Substitutions in a nanobody modelled against an archaeal DUF309 domain protein

The target was a DUF309 domain-containing protein from Archaea, belonging to a family named for its unknown function. The chain studied may be one domain of it.

Target sequence: MKWDSELWKNNQGYLFGIDLYNFHYYWEAHEAWEGLWIASVRNSSEHRFLQGLIKLGAALLKIRMAEYEIQDLIGARNLASSGIDLLSKVGIDQFMGLEIPKFLESYQDFVNPIYDNQIPVIDRKTPRIKLMI

The site combined helical residues (Leu15, Phe16, Ile18, Asp19, Leu20, Asn22, Phe23 and Arg64) with loop residues (His24, Tyr25, Val121, Ile122, Asp123, Arg124, Arg128 and Leu131). It therefore offered a greasy, partly aromatic surface beside a group of positive charges, with Asp19 as a negative point among the nonpolar side chains.

The binder was a nanobody, numbered sequentially along the chain shown.

Starting nanobody: QVQLQESGGGLVQPGGSLRLSCSASGSDFSELLMGWYRQALGKQRELVANIFPRGVADYIDSVKGRFTISRDNAKNMVYLQMNSLKPEDTAVYFCNAKEIPGRGSLSLDQYWGQGTQVTVSS

Predicted starting complex, target first:
Amino acid sequence: MKWDSELWKNNQGYLFGIDLYNFHYYWEAHEAWEGLWIASVRNSSEHRFLQGLIKLGAALLKIRMAEYEIQDLIGARNLASSGIDLLSKVGIDQFMGLEIPKFLESYQDFVNPIYDNQIPVIDRKTPRIKLMI
Amino acid sequence: QVQLQESGGGLVQPGGSLRLSCSASGSDFSELLMGWYRQALGKQRELVANIFPRGVADYIDSVKGRFTISRDNAKNMVYLQMNSLKPEDTAVYFCNAKEIPGRGSLSLDQYWGQGTQVTVSS
Repeated sequence: MKWDSELWKNNQGYLFGIDLYNFHYYWEAHEAWEGLWIASVRNSSEHRFLQGLIKLGAALLKIRMAEYEIQDLIGARNLASSGIDLLSKVGIDQFMGLEIPKFLESYQDFVNPIYDNQIPVIDRKTPRIKLMI
Repeated sequence: QVQLQESGGGLVQPGGSLRLSCSASGSDFSELLMGWYRQALGKQRELVANIFPRGVADYIDSVKGRFTISRDNAKNMVYLQMNSLKPEDTAVYFCNAKEIPGRGSLSLDQYWGQGTQVTVSS
């Protein structure tokens, strides 16, 4: 089912995924975005953007799981690095309401401790996705 | 610290309507997951409906099509429009707010209003 990124303000699945991500429901955010991602044109800005968001959320899920199993930091690093790379390659600074460079700076600062085998705490200070109207 | 105040409960005949209101203060309302729960006499409190910051709502099956939850983020208000009321809807209705905890925790912080009685009876 095709969708239009310029109409993102009316895309319920996209917006619901943002709310889920911001409430730390990272698995559910992935589910909300997956259909949009699958329906996007391969190698489009839309495809990179959604794949990146999904990976960045999955990295945070792995970080939370690392409190139980430290080996999950390996997956967290891979997902975070890949998601950051995908978003940096969207090619448009403000895409679907997200100011990508500002978000990536905050996200990277938050996750950087995982590269030193430290587990950042996911709480109210965890960078949120803020959509600009 | 979120403070919630409900209003709009009362006595109504079957088939009637009521609109519950809940005002919130003490935190950024636009970041809250808002909801209505109800507790019938002798029963456990159950979810009725919730609404995410950007307006996606979810309902239990028994109220779908009859109840509508909405929010006004500019006024820090959440509403529950209850139509086609049935005797089984009789309960104390509670406004609920959930937010991300300020300290590391796996659970959301929850806040409750005092409750408002809804009685559906002939």

In the starting model, the binder's CDR2 lay over the helical residues: its Phe52 touched Phe16, Asp19 and Leu20, and its Arg54 reached Leu15, Ile18 and Asp19. The binder's Glu31 paired with the target's Arg128, while Glu99 and Asp109 of CDR3 paired with Arg124. Structures and changes in binding alike were computed, by modelling each interface and scoring it, and nothing was measured. Each round altered the working design, meaning the best one so far.

The first round made the substitution G102V in CDR3, and predicted affinity was higher, so Val102 entered the working design. Both the glycine and the valine lay only at the margin of the target's Asp123 and Arg124. The listed contacts did not change and so do not explain the gain.

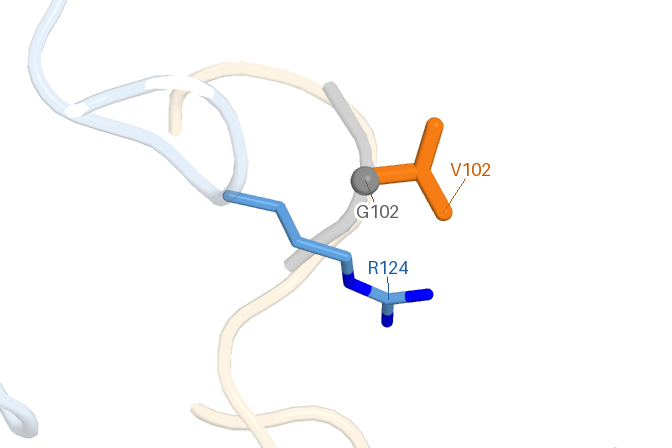
Close-up of G102V, with the old side chain in gray, the new one in orange and the target's Arg124 in blue. These views use one predicted model apiece and draw its polar contacts as dashes; the description keeps to bonds found in a majority of the models.

The next round turned to CDR2 with R54S. Predicted affinity was far lower, and Arg54 was kept. The arginine had touched the target's Leu15 and Asp19, forming a salt bridge and a backbone hydrogen bond with the latter. With serine, the model could not place the interface with confidence. Serine is small and polar, so it probably offered too little to fill the space beside Leu15.

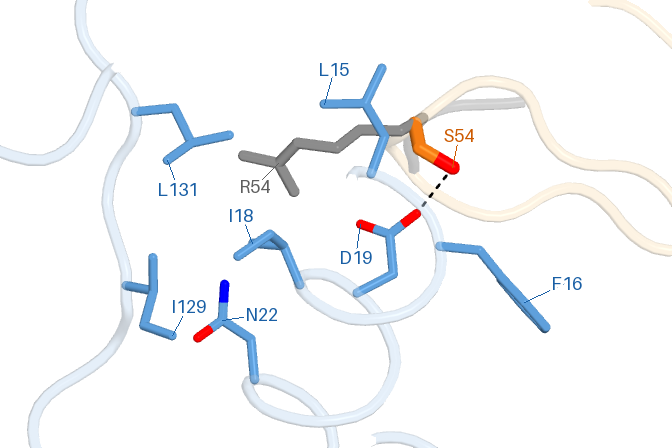
Close-up of R54S, with the target's Leu15, Phe16, Ile18, Asp19, Asn22, Ile129 and Leu131.

In CDR1, L33H gave a lower predicted affinity, and the working design stood. Leu33 rested against the target's Phe23, and the histidine still touched the same ring. The contact survived but its character changed, and a more polar side chain was probably less at ease against a nonpolar one.

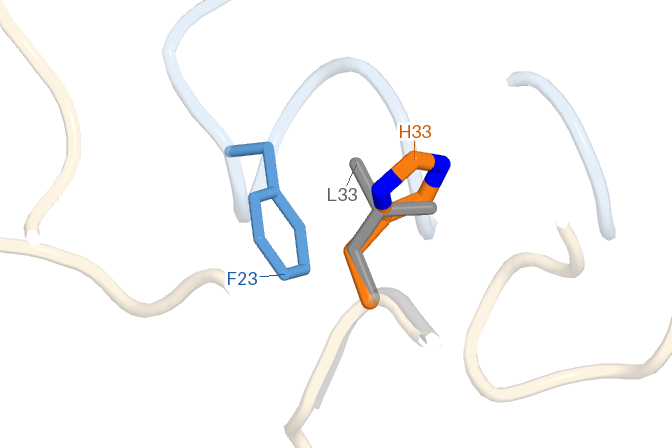
Close-up of L33H, with the target's Phe23.

V56R, in CDR2, was tried next. Predicted affinity was higher, and Arg56 was carried forward. Valine and arginine both contacted the target's Phe16, and the neighbouring Arg54 regained a contact with Ile18. The longer side chain may have covered more of the Phe16 ring, though the contacts alone do not establish this.

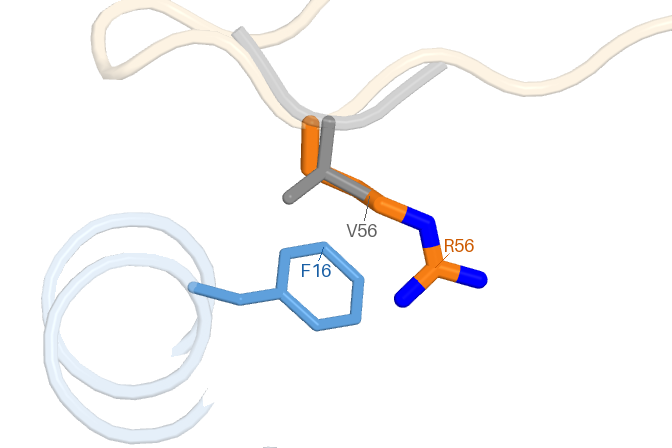
Close-up of V56R, with the target's Phe16.

Position 54 was then revisited with R54L, and predicted affinity was again higher, making Leu54 part of the working design. The leucine gave up the arginine's salt bridge with the target's Asp19, yet kept the contacts with Leu15, Ile18 and Asp19 and the hydrogen bond from its own backbone to Asp19. The charge pair was evidently dispensable in the model, and a nonpolar side chain probably suited Leu15 and Ile18 better.

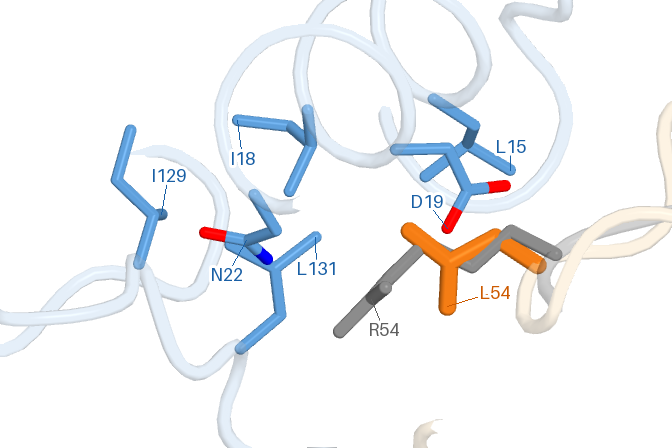
Close-up of R54L, with the target's Leu15, Ile18, Asp19, Asn22, Ile129 and Leu131.

V102Q left predicted affinity essentially unchanged, so Val102 stayed. The valine had only skirted the target's Asp123 and Arg124, whereas the glutamine made a fuller contact with Arg124. That extra contact brought no predicted benefit, which suggests that this edge of the interface was tolerant of polarity.

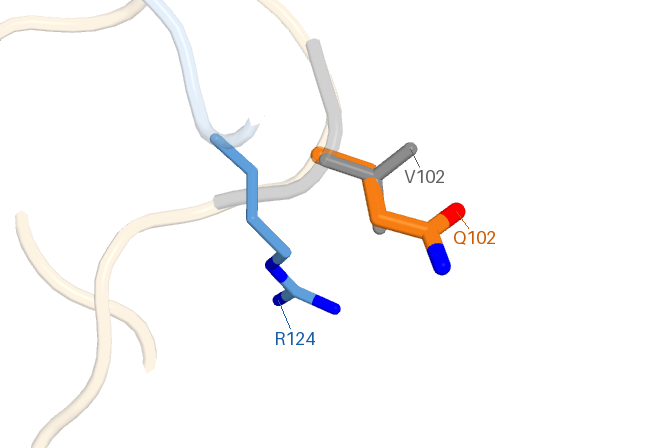
Close-up of V102Q, with the target's Arg124.

The substitution K98A, also in CDR3, made no real difference to predicted affinity, and Lys98 was retained. Lysine and alanine alike came only marginally near the target's Phe23. Removing a long, charged side chain that did little at the interface would be expected to cost little.

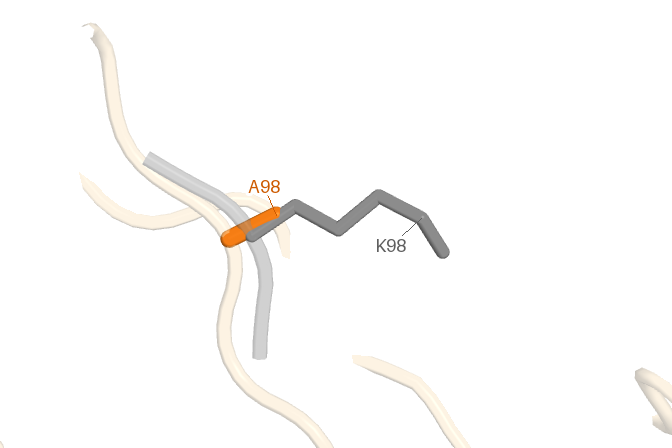
Close-up of K98A, where no target residue is close enough to be drawn.

L54I exchanged one nonpolar side chain for another of equal size, and predicted affinity was far lower. Leu54 remained. It had touched the target's Leu15, Ile18 and Asp19, but the isoleucine variant gave no interface the model could trust. Since size and polarity barely differed, the position seemed sensitive to the shape of the side chain as well, although the contacts cannot show how.

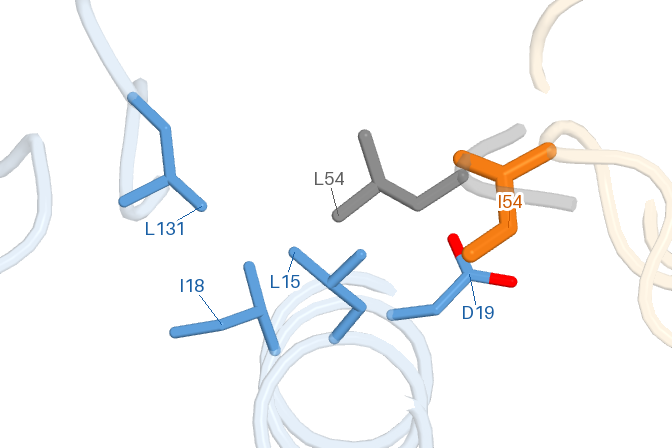
Close-up of L54I, with the target's Leu15, Ile18, Asp19 and Leu131.

With S105P in CDR3, predicted affinity was far lower, and the serine was kept. Ser105 had sat at the fringe of the target's Ile122. The proline came just as loosely near Glu67, Val121 and Ile122, while the binder's adjacent Leu106 lost its contact with the target's Arg64. That loss may be part of the cause, but it seems small beside the size of the drop.

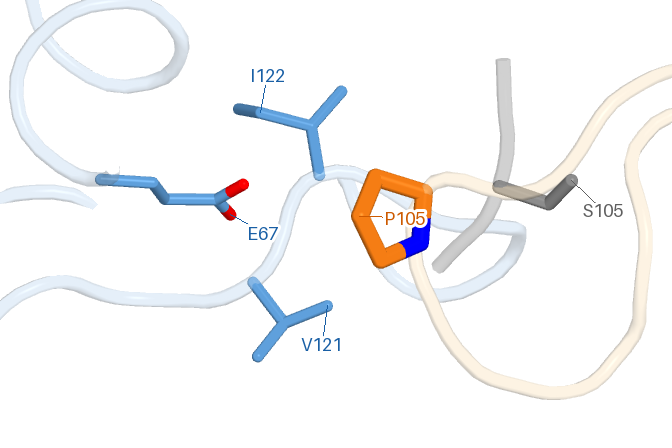
Close-up of S105P, with the target's Glu67, Val121 and Ile122.

L54F placed an aromatic ring at position 54. Predicted affinity was far lower, and the working design did not change. The contacts of Leu54 with the target's Leu15, Ile18 and Asp19 could not be compared with any reliable new set, because the phenylalanine variant had no confidently modelled interface. The ring is bulkier than leucine, and there was probably no room for it.

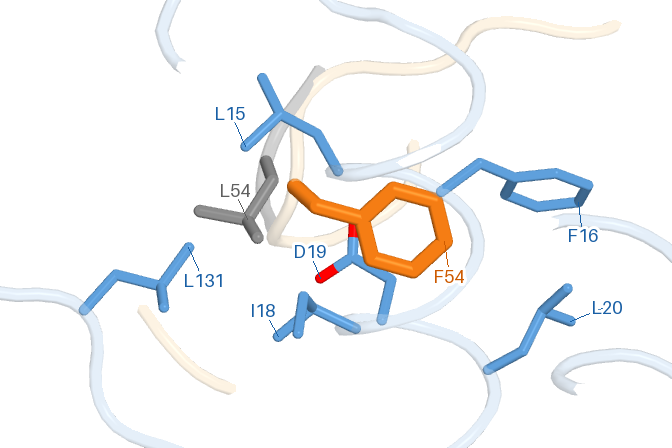
Close-up of L54F, the variant laid onto the earlier design's pose, with the target's Leu15, Phe16, Ile18, Asp19, Leu20 and Leu131.

Two substitutions, F52W/K98A, were then made together. Predicted affinity was higher, and both were carried forward. Phe52 had contacted the target's Phe16, Asp19 and Phe23; Trp52 kept these and added Leu20 and Tyr25. In CDR3, a contact between the binder's Ile100 and Asp123 and a backbone hydrogen bond from Pro101 to Arg124 disappeared. Because K98A alone had changed nothing in the preceding working design, the gain probably came from the larger aromatic surface of tryptophan, though F52W was not tested by itself.

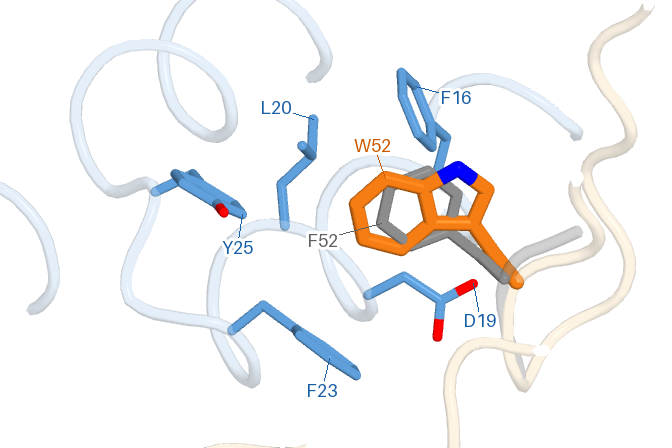
Close-up of F52W, with the target's Phe16, Asp19, Leu20, Phe23 and Tyr25.

E31D, in CDR1, left predicted affinity about where it was, and Glu31 stayed. Either acid contacted the target's Arg128 and formed a salt bridge with it. The shared negative charge probably mattered more here than the difference in length.

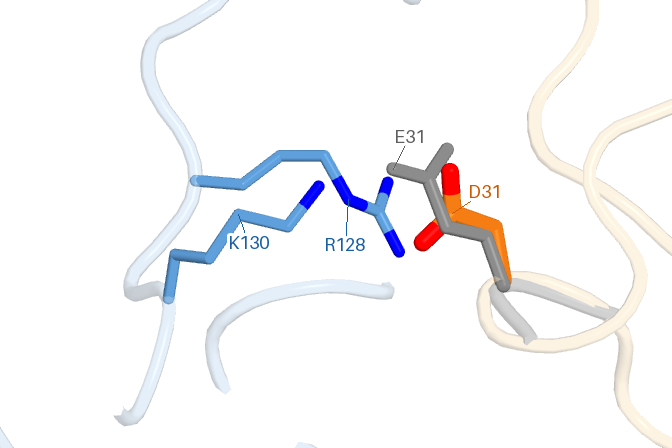
Close-up of E31D, with the target's Arg128 and Lys130.

L54G removed the side chain at position 54 altogether. Predicted affinity was far lower, and the leucine was kept. Glycine preserved the backbone hydrogen bond to the target's Asp19 but lost the contacts with Leu15, Ile18 and Asp19. In CDR3, Asp109 lost its salt bridge with Arg124, while Pro101 regained its backbone hydrogen bond to that residue. The backbone bond at position 54 was evidently not enough without a side chain to fill the space.

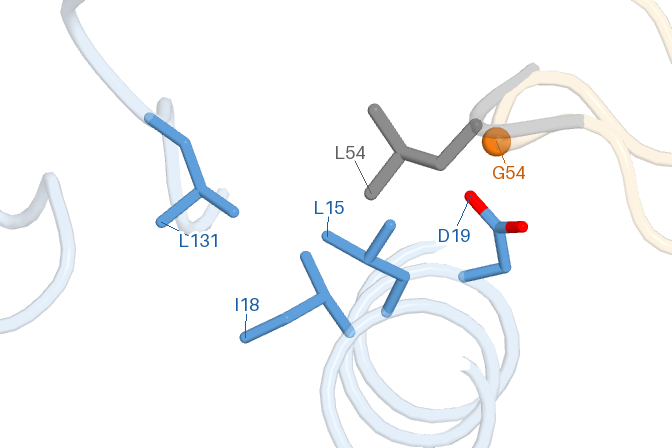
Close-up of L54G, with the target's Leu15, Ile18, Asp19 and Leu131.

L33N returned to the CDR1 position facing the target's Phe23, and predicted affinity was lower. Leu33 was retained. Asparagine still touched the ring, and CDR3 even regained the Ile100 contact with Asp123 and the Pro101 backbone hydrogen bond to Arg124. These did not compensate, which fits the view that a polar side chain is a poor partner for Phe23.

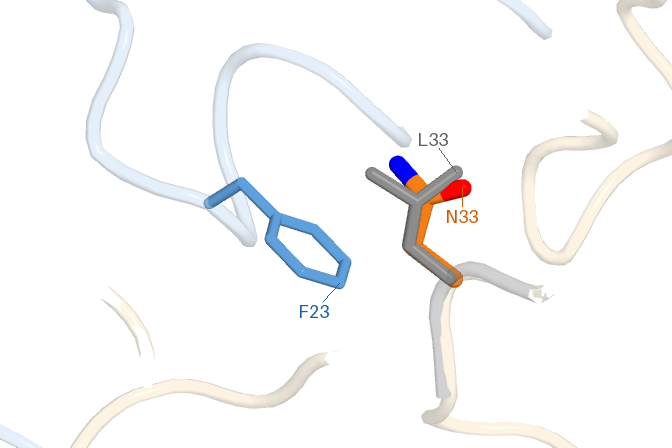
Close-up of L33N, with the target's Phe23.

The pair L32S/V102I gave a lower predicted affinity, and neither substitution was adopted. Position 32 stayed at the margin of the target's Phe23, and position 102 at that of Asp123 and Arg124. Elsewhere, Glu99 lost its packing against Arg124 and Asp109 its salt bridge with the same residue. Weaker engagement of Arg124 may account for the result, but the two substitutions cannot be separated.

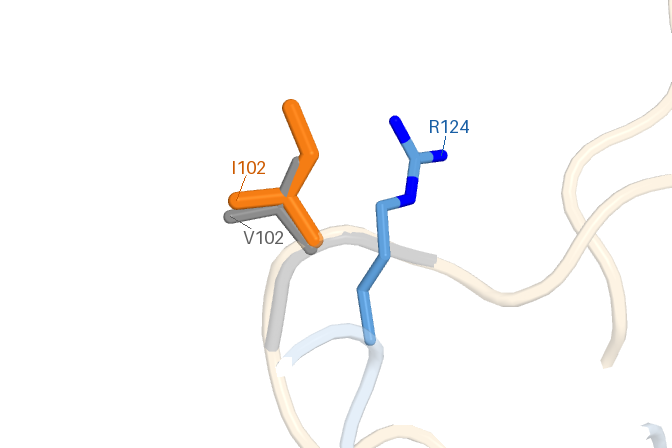
Close-up of V102I, with the target's Arg124.

I100F enlarged a central CDR3 side chain, and predicted affinity was lower, so Ile100 stayed. The isoleucine had contacted the target's Phe23, His24 and Arg124. Phenylalanine kept the first two and the backbone hydrogen bond to Arg124, but no longer packed against Arg124. Pro101 regained its own backbone bond there, without rescuing the design. The bulkier ring was probably a poorer fit.

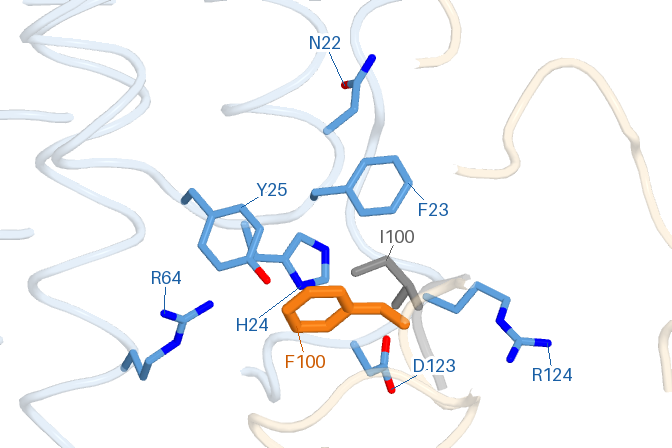
Close-up of I100F, with the target's Asn22, Phe23, His24, Tyr25, Arg64, Asp123 and Arg124.

The best design overall was therefore the one reached with F52W/K98A, which also carried G102V, V56R and R54L. Its predicted affinity was far higher than that of the starting nanobody, and its interface was modelled with confidence.

Best nanobody: QVQLQESGGGLVQPGGSLRLSCSASGSDFSELLMGWYRQALGKQRELVANIWPLGRADYIDSVKGRFTISRDNAKNMVYLQMNSLKPEDTAVYFCNAAEIPVRGSLSLDQYWGQGTQVTVSS

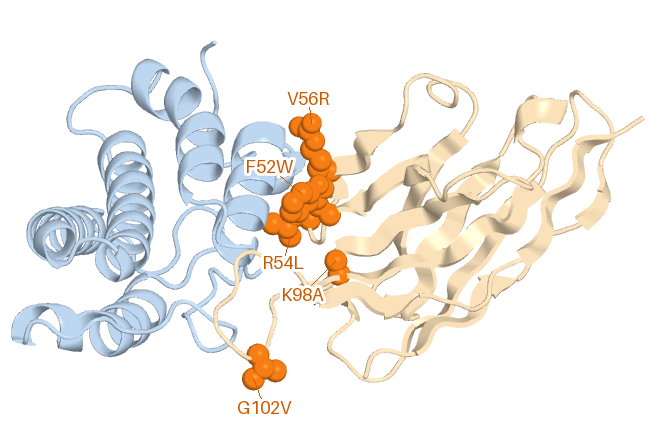
The whole final complex, with the target in pale blue, the binder in pale orange and the side chains that differ from the start as orange spheres.

For this target, the predictions favored a binder whose CDR2 covers the helical surface with nonpolar and aromatic side chains. Position 54 was the most exacting: leucine was preferred beside Leu15, Ile18 and Asp19, arginine was workable, and serine, glycine, isoleucine and phenylalanine were all strongly disfavored. At position 52 a large aromatic side chain appeared to suit Phe16, Leu20, Phe23 and Tyr25, with tryptophan probably better than phenylalanine. Arginine was favored over valine at position 56, against Phe16.

Position 33 called for a nonpolar side chain against Phe23, since histidine and asparagine both lowered predicted affinity. Position 31 needed an acid for Arg128, and either length served. In CDR3, Glu99 and Asp109 offered negative charge to Arg124; neither was varied, so their importance is inferred from contacts alone. Isoleucine was preferred to phenylalanine at position 100, and proline was best avoided at position 105. Position 102 favored valine over glycine and accepted glutamine, while isoleucine there remains unresolved because it was tried only alongside L32S. Position 98 tolerated the loss of its lysine, and so appears to be a place where little is gained or lost.